# An antibody Fv against a Rieske protein

A binding site built mostly from loops poses a particular chemical problem. Exposed backbone groups, charges and nonpolar side chains lie side by side, and a binder must cover the nonpolar surface without leaving the polar groups short of partners. Such was the site on the Rieske (2Fe-2S) protein from an Acidobacteriota bacterium. All structures and outcomes described here were computed, and none was measured.

Target sequence: MFMRFFFPRALFEPSTICDLGPPSDYLLGVSDRFKQKCRIYVVREPTRIFAIFAKCTHLGCTPDWKPSENKFKCPCHGSGYTPEGINFEGPAPRPMDRAHIEIDSSGRMIADTSRLYSWYKSQGGKDEFEEPGAYIQV

Starting Fv: VH: EVQLQQSGAELVKPGASVKLSCKASGYTSDYVNIHWVKQRPGRGLEWIGRILPLDGDTKYNLKFKSKATLTVDKPSSTAYMQLSSLTSEDSAVYYCARGTTGDPKAIAYWGQGTTLTVSS VL: QAVVTQESALTTSPGETVTLTCRSSTGAITEDHNVNWVQEKPRHLFTGLIGGTSNRLPGVPARFSGSLIGNKAALTITGAQTEDEAIYFCALWYGDHTVFGGGTKLTVL

Predicted starting complex, target first:
């Protein structure tokens, strides 16, 4: 009588898991390679790699990486962030969150945007960016 | 440890201009905001403005926009404030202050202050 | 221009918890105001305590905390020390400029 087509639920839910490839694929600095696919900027420093979740902490717009200006710039209200995602300009109240990142058994970096590390000083001043899973040691 | 060293006391005549300096030692960052603040005896603090070394961007308290000009020399890690058309109302102690790498917008580290006296 | 209002003076005792407040003439204080708290000790010794409403700045003792309470910003000293006797200023960002409060003289007896 009344028949509904079954639509696979997995096709309509965005993946939170992002395969970033091996650390050797990344030069020092900011990579926007996975911005569109995963909403992630990958940042390589001399001794670590971390994944910035590209969501402005003001009202949730996606900041753009501006290599000639050496900053992230949010198009909505003009928030500016350092290459490390630290708010230095505009209305954003805190650094951008970082996604969980780990190396799998084959040496590839795997990010998980369902697990975010945040800068929350009001809860005793903890800096979650130094917690296990907030970066990869290289 | 960051230290801010400001230029020495100034005694100037009305109508003149003066340029105050603020030199940072230790770790510096182009993203750290540099603030300038005025303090008069028995009065509170007045924010004059701030400059970003990254691109020289400035914000001014409207009260000081025609009085103060902020600049920065990145190679020497020195910020400057020029005050023009001086009057006795400009006699005050002037401070520079800067943020930290973890909180670049903060008014965290303060210089020792520069006393400006405008007198005929 | 906005007026930022603080208590003119407060008295506490060593070991007590004291809360200093900061109010904006424009309405409720929010995270967008980027509240800073600054301490002035004798001979113009200025030290930043709190940035970004609640971010304790480097070297600042854990007894200092910043928060929003109702429509105000607050600086709380949990277990006040005699060396905390000072003048405390709040500073609020209004989108293109900063305004300091008048300062609170804290006496610790």
């Amino acid at each position: 009588m009344f028949m509904r087509f079954f639509f696979p639920r997995a096709l309509f839910e965005p993946s939170t898991i992002c395969d970033l490839g091996p650390p050797s694929d990344y030069l020092l600095g900011v990579s926007d390679r996975f911005k569109q696919k995963c909403r992630i900027y990958v940042v390589r420093e001399p001794t670590r790699i971390f994944a910035i979740f590209a969501k402005c902490t003001h009202l949730g717009c996606t900041p753009d990486w501006k290599p000639s200006e050496n900053k992230f710039k949010c198009p909505c209200h003009g928030s500016g962030y350092t290459p490390e995602g630290i708010n230095f300009e505009g209305p954003a109240p805190r650094p951008m969150d970082r996604a969980h990142i780990e190396i799998d058994s084959s040496g590839r970096m795997i990010a998980d945007t369902s697990r975010l590390y945040s800068w929350y000083k009001s809860q005793g001043g903890k800096d979650e960016f130094e917690e296990p899973g907030a970066y990869i040691q290289v | 440890e960051v230290q801010l060293q400001q230029s020495g006391a100034e005694l100037v005549k009305p109508g003149a201009s003066v340029k105050l300096s603020c030199k940072a030692s230790g770790y510096t960052s182009d993203y750290v905001n540099i603030h300038w603040v005025k303090q008069r005896p028995g009065r509170g603090l007045e924010w004059i403005g701030r400059i970003l070394p990254l691109d020289g961007d400035t914000k001014y308290n409207l009260k000081f926009k025609s009085k103060a000009t902020l600049t920065v020399d990145k190679p020497s890690s020195t910020a400057y404030m020029q005050l023009s058309s001086l009057t006795s109302e400009d006699s005050a102690v002037y401070y520079c202050a800067r943020g930290t790498t973890g909180d670049p917008k903060a008014i965290a580290y303060w210089g020792q202050g520069t006393t400006l006296t405008v007198s005929s | 221009q906005a007026v930022v209002t603080q208590e003119s003076a407060l008295t506490t005792s060593p070991g007590e918890t004291v809360t200093l407040t900061c109010r904006s003439s424009t309405g409720a204080i929010t995270e967008d105001h980027n509240v800073n708290w600054v301490q002035e000790k004798p001979r113009h010794l200025f030290t930043g305590l709190i940035g970004g409403t609640s971010n304790r700045l480097p070297g600042v003792p854990a007894r200092f905390s910043g928060s929003l309470i109702g429509n105000k910003a607050a600086l709380t000293i949990t277990g006040a020390q005699t060396e905390d006797e000072a003048i405390y200023f709040c500073a609020l960002w209004y989108g293109d400029h900063t305004v300091f409060g008048g300062g609170t003289k804290l006496t610790v007896l």

HC and LC denote the binder's heavy and light chains, each numbered sequentially; residues without either label belong to the target. Each trial modified the baseline, the best design up to that point.

## The heavy-chain loops around Phe88

Trial 1 combined HC Y31F + L54F with LC E31D + D32Y. HC Tyr31 had hydrogen-bonded to Asn70, including its backbone, and rested against Thr82, Pro83 and Phe88. HC Leu54 had also met Phe88, LC Glu31 had grazed Pro93, and LC Asp32 had hydrogen-bonded to His58. The set produced a large loss in predicted binding, and no reliable pose emerged. Removing the tyrosine hydroxyl was one plausible cause.

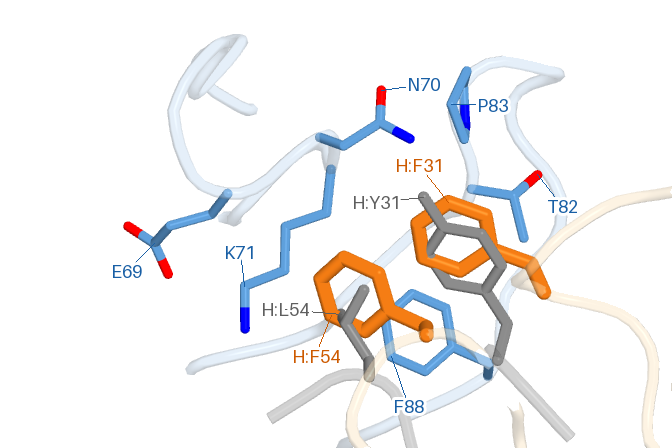
HC Y31F + L54F near Asn70 and Phe88, with old side chains gray, new ones orange and target residues blue. Dashes in these pictures mark polar contacts in a single prediction; a bond that most other predictions lack is treated as absent in the text.

Trial 2 introduced HC D30E + N33L + G99Q + T101Y. Of the original residues, HC Asn33 had hydrogen-bonded to the Phe88 backbone and HC Thr101 had brushed Ile86. The variant ranked below the baseline in the predictions. The pose shifted: HC Gln99 took over the backbone bond, HC Leu33 met Glu89, and HC Tyr101 lay against Thr82, Ile86 and Phe88. The new contacts, including an HC Arg50 salt bridge to Glu89, apparently did not compensate for pulling HC Leu54 off Phe88 and HC Pro104 off Ile86.

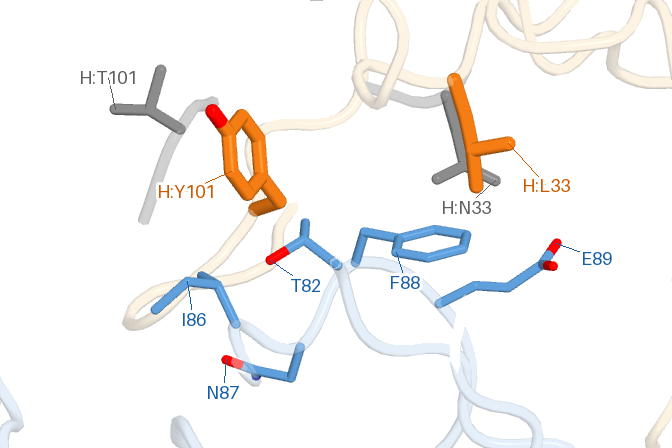
HC N33L + T101Y near Ile86, Phe88 and Glu89, with the old binder laid onto the new pose.

In trial 3, HC Y31E + L52E replaced the tyrosine and a leucine that had lain against Phe88 and Glu89. This binder was predicted to underperform the baseline badly and could not be placed with confidence. Carboxylates probably suited neither the nonpolar Phe88 ring nor the negative charge of Glu89.

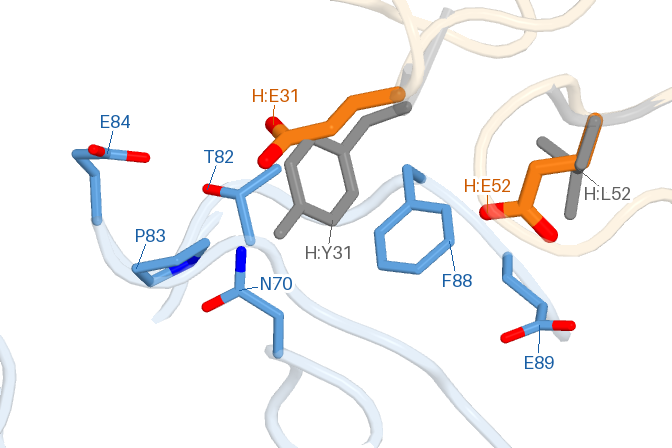
HC Y31E + L52E on the earlier pose, near Glu84, Phe88 and Glu89.

Trial 4 made HC T101D + K105N. Whereas the threonine had only skimmed Ile86, HC Lys105 had stretched along Phe88 and Glu89 and hydrogen-bonded to the Gly90 and Ala92 backbone. Predicted binding weakened sharply, leaving no dependable pose. Asparagine may have been too short to span that distance, although the added aspartate could also have contributed.

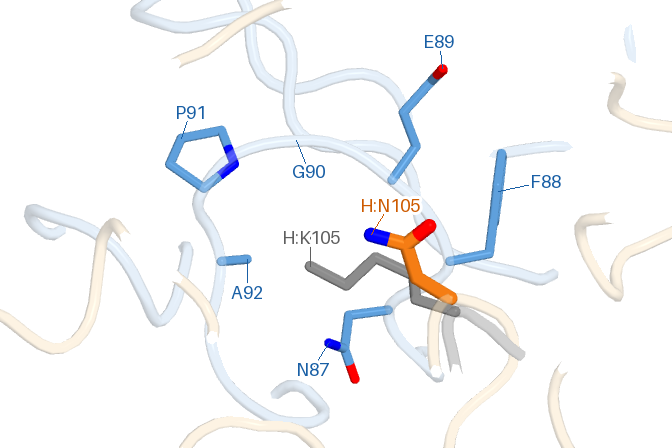
HC K105N beside Phe88, Gly90 and Ala92.

Trial 5 paired HC Y31L, at the Asn70 contact, with LC N55D, where there had been no steady contact. The pair made for a much worse predicted binder, without a credible pose. Leucine offered neither a ring nor a hydrogen-bonding group, which may explain the loss.

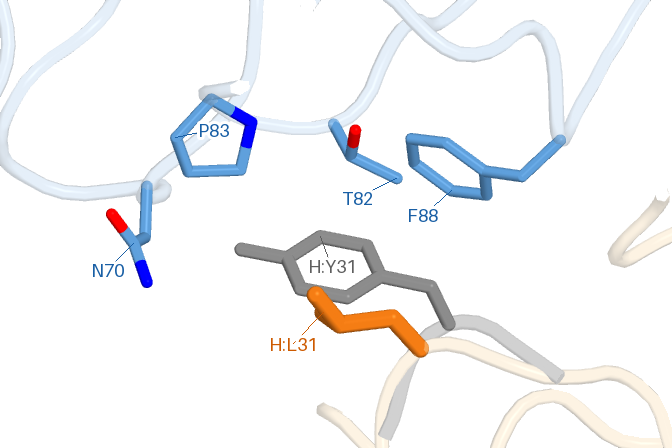
HC Y31L on the earlier pose, near Asn70, Pro83 and Phe88.

Trial 6 applied HC Y31F + L52Y + D57G + T101I, changing contacts with Asn70, Phe88 and Ile86 and removing an aspartate that had sat near the like-charged Glu89. The modelled complex appeared far less stable than the baseline and had no well-defined pose. Any electrostatic relief was presumably outweighed, perhaps by the missing hydroxyl at HC 31 or crowding at HC 52.

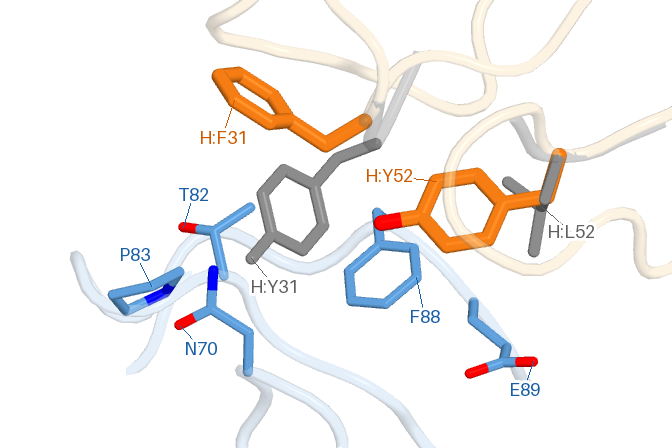
HC Y31F + L52Y on the earlier pose, near Asn70, Phe88 and Glu89.

Trial 7 joined HC N33F, at the bond to the Phe88 backbone, to LC I29V + V35A + H97Y, all at positions without steady target contact. These substitutions caused a large loss in computed binding, and the pose was uncertain. Phenylalanine could not supply the asparagine's hydrogen bond, though the light-chain changes may also have disturbed their loops.

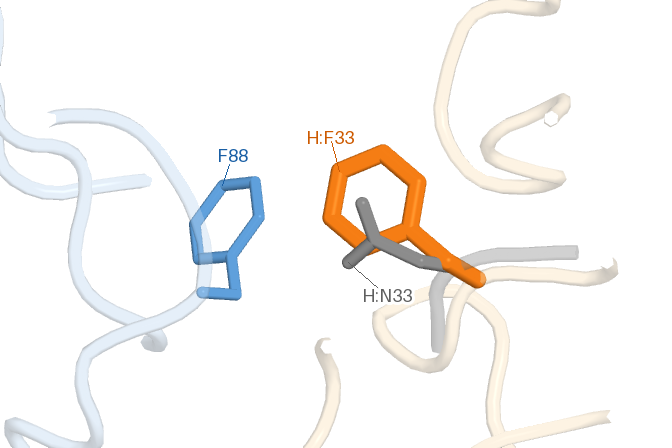
HC N33F beside Phe88.

## The surroundings of Glu89 and Gly90

Trial 8 applied HC D57N with LC W93R to the starting design, which was still the baseline. The aspartate had lain close to Glu89, and the tryptophan had made no steady contact. The variant outperformed the baseline in the predictions, and both substitutions were carried forward. HC Asn57 lightly touched Glu89, LC Arg93 grazed Glu89 and Gly90, and LC Asn55 settled against Trp119. Removing a negative charge and adding a positive one near Glu89 probably helped, but their contributions were not separated.

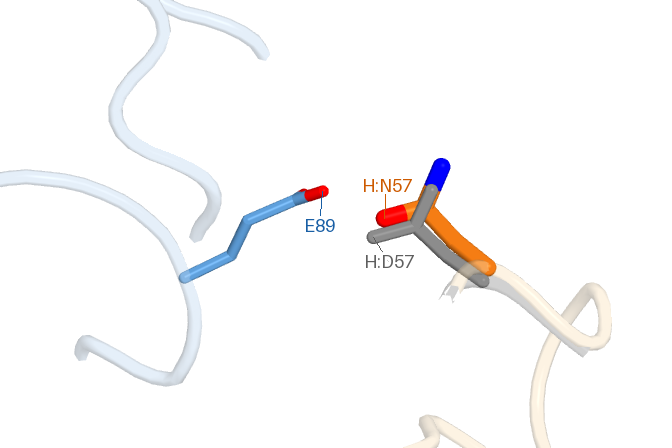
HC D57N beside Glu89.

Trial 9 tested HC L52I + K105Q. Both original residues had contacted Phe88, with the leucine also meeting Glu89 and the lysine bonding to the Gly90 and Ala92 backbone. This binder roughly matched the baseline in predicted binding and was not retained. Isoleucine preserved the packing; glutamine lay along Phe88 and Glu89 and kept the Gly90 bond, to which LC Arg93 added its own. A positive charge at HC 105 thus seemed dispensable.

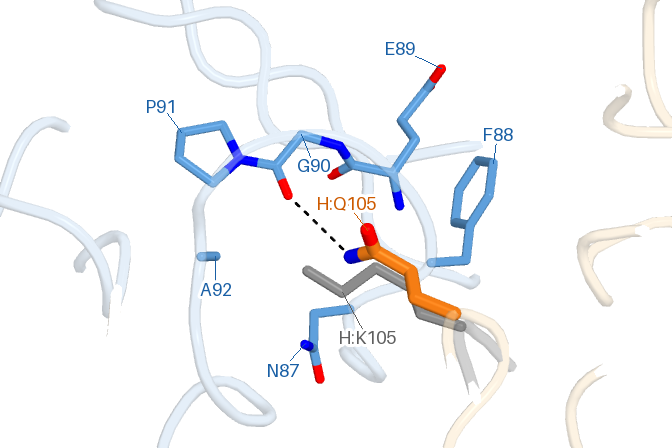
HC K105Q beside Phe88, Glu89, Gly90 and Ala92.

Trial 10 changed the same leucine and lysine by HC L52F + K105N. Computed binding fell steeply, and no trustworthy pose was found. Comparison with trial 9 suggested that the ring was too bulky, the amide too short, or both.

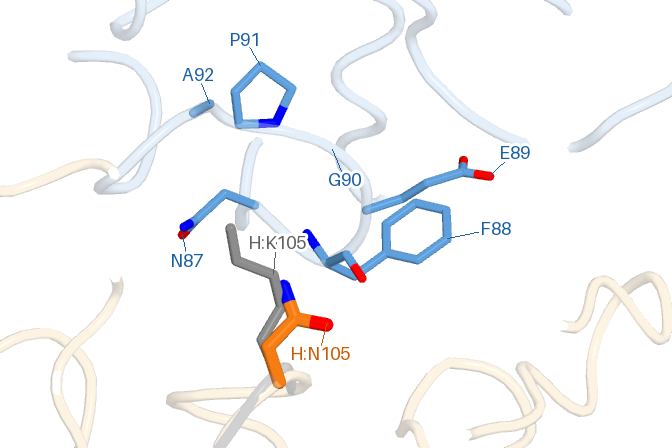
HC K105N on the earlier pose, near Phe88, Gly90 and Ala92.

Trial 11 comprised HC R50A + L52Q + N57K + P104A. The arginine and asparagine had skirted Glu89, while the leucine had covered Phe88 and Glu89, and the proline Ile86 and Phe88. The result was a much poorer predicted binder whose placement was unresolved. Thinning the nonpolar cover of Phe88 may have cost more than a lysine near Glu89 could return.

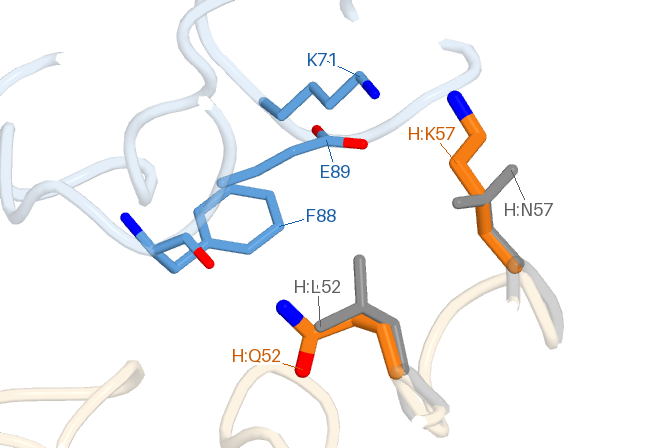
HC L52Q + N57K on the earlier pose, near Lys71, Phe88 and Glu89.

Trial 12 combined HC Y31W + R50K + L54P with LC D32T, replacing residues that had contacted Asn70, Glu89, Phe88 and His58, respectively. The computed complex appeared much less stable than the baseline. HC Trp31 bonded to the Glu69 and Asn70 backbone and met Lys71 and Phe88, but no longer covered Thr82 and Pro83. HC Lys50 and HC Pro54 made no steady contact, and LC Thr32 only brushed Pro91 and Pro93. A ring and a hydrogen-bond donor at HC 31 were apparently not enough amid these losses.

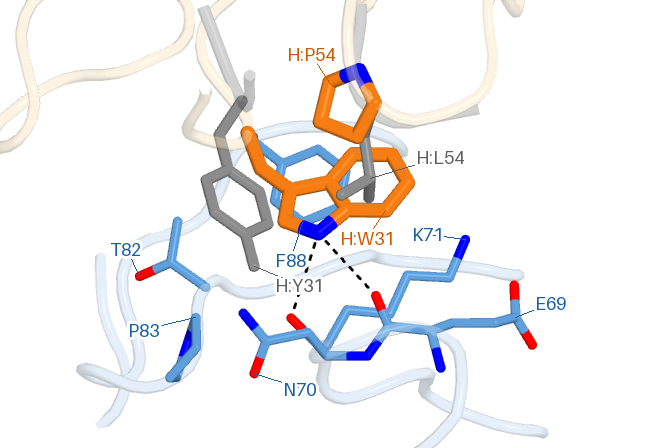
HC Y31W + L54P near Glu69, Asn70, Pro83 and Phe88.

## The third heavy-chain loop and its neighbours

Trial 13 applied HC L52I + G102S + K105Q with LC Y94D. Besides revisiting the leucine and lysine on Phe88, it replaced a glycine that had grazed Ile86 and a tyrosine without steady contact. The set produced a gain in predicted binding and became the baseline. HC Ile52 and HC Gln105 behaved as in trial 9, HC Ser102 reached Trp119, and LC Asp94 stayed clear of the target. Since L52I + K105Q alone had been neutral, the gain probably required at least one of the other substitutions, with the serine's contact offering the more direct explanation.

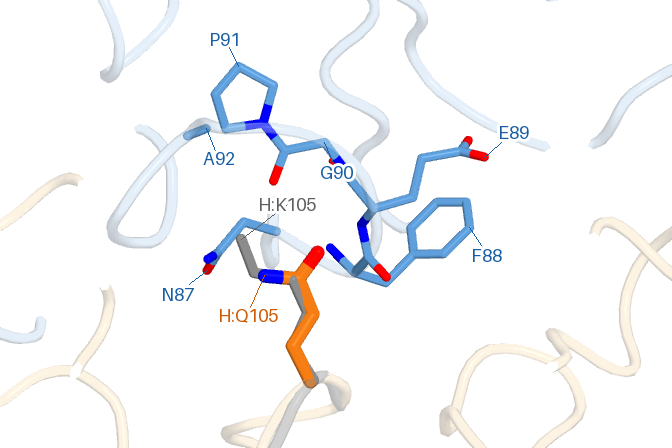
HC K105Q beside Asn87, Phe88, Glu89 and Gly90.

Trial 14 introduced HC D103L + I107L with LC H33D + T98W, none at a position in steady contact with the target. The variant ranked above the baseline in the predictions, and all four were kept. Only HC Leu103 touched the target, lying against Trp119, whose indole ring plausibly preferred leucine to a carboxylate. Elsewhere, HC Gln105 bonded to Asn87, LC Asp32 formed a salt bridge with Arg94, LC Asn34 bonded to the Pro93 backbone, and HC Asp55 no longer lay close to Glu89. The credit could not be assigned to one substitution.

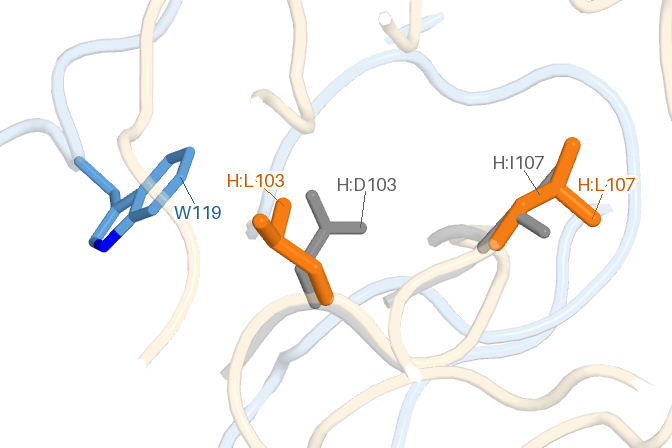
HC D103L + I107L, shown with Trp119.

Trial 15 combined HC Y31G + D55N + Q105R with LC T53S. The tyrosine had spanned Asn70 to Phe88, the aspartate had paired with Lys71, the glutamine had bonded to Asn87 and Gly90, and the threonine had rested on Ser122. This binder was predicted to fall far short of the baseline. HC Gly31 merely grazed Phe88, HC Asn55 exchanged the salt bridge for a hydrogen bond to Glu89, and LC Ser53 lost contact. HC Arg105 bonded to the Gly90 and Ala92 backbone while LC Arg93 lost its bonds there, suggesting competition between them.

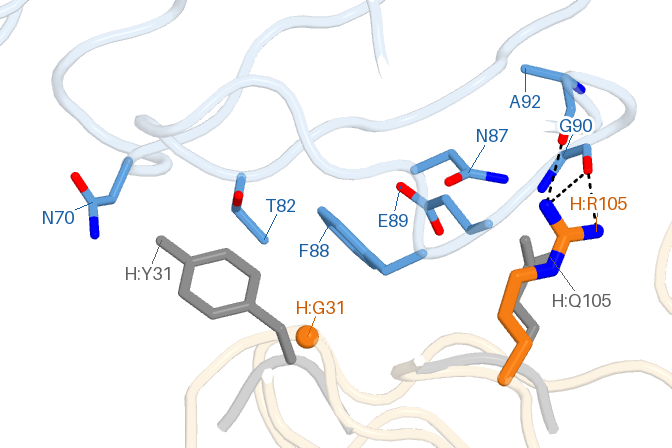
HC Y31G + Q105R near Asn70, Phe88, Gly90 and Ala92.

## What the site asked of a binder

The best design came from trial 14 and accumulated the substitutions of trials 8, 13 and 14. It ranked far above the starting Fv in predicted binding, with a confidently modelled interface.

Final Fv: VH: EVQLQQSGAELVKPGASVKLSCKASGYTSDYVNIHWVKQRPGRGLEWIGRIIPLDGNTKYNLKFKSKATLTVDKPSSTAYMQLSSLTSEDSAVYYCARGTTSLPQALAYWGQGTTLTVSS VL: QAVVTQESALTTSPGETVTLTCRSSTGAITEDDNVNWVQEKPRHLFTGLIGGTSNRLPGVPARFSGSLIGNKAALTITGAQTEDEAIYFCALRDGDHWVFGGGTKLTVL

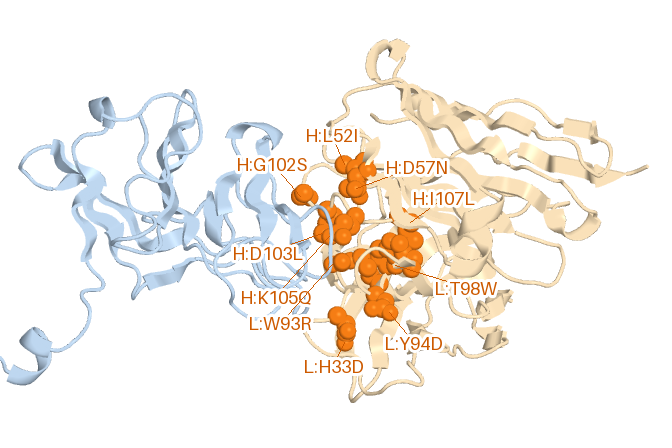
The final complex, with the target pale blue, the binder pale orange and side chains that differ from the start as orange spheres.

The predictions favored enclosing Phe88 with tyrosine at HC 31, leucine or isoleucine at HC 52, leucine at HC 54 and proline at HC 104. The tyrosine also bonded to Asn70, and every variant lacking it fared much worse, although it was never changed alone. The exposed target backbone was best served by hydrogen-bond donors: HC Asn33 for Phe88, glutamine or lysine at HC 105 for Gly90, LC Arg93 for Gly90 and Ala92, and LC Asn34 for Pro93.

At the margins, the favored design placed HC Leu103 and LC Asn55 against Trp119, LC Thr53 and LC Ser54 against Ser122, and aspartates at HC 55 and LC 32 opposite Lys71 and Arg94. With the caution that substitutions always came in groups, the predictions argued against acidic side chains close to Glu89, aromatic or polar residues at HC 52, nonpolar residues at HC 33, and shortening HC 105 to asparagine.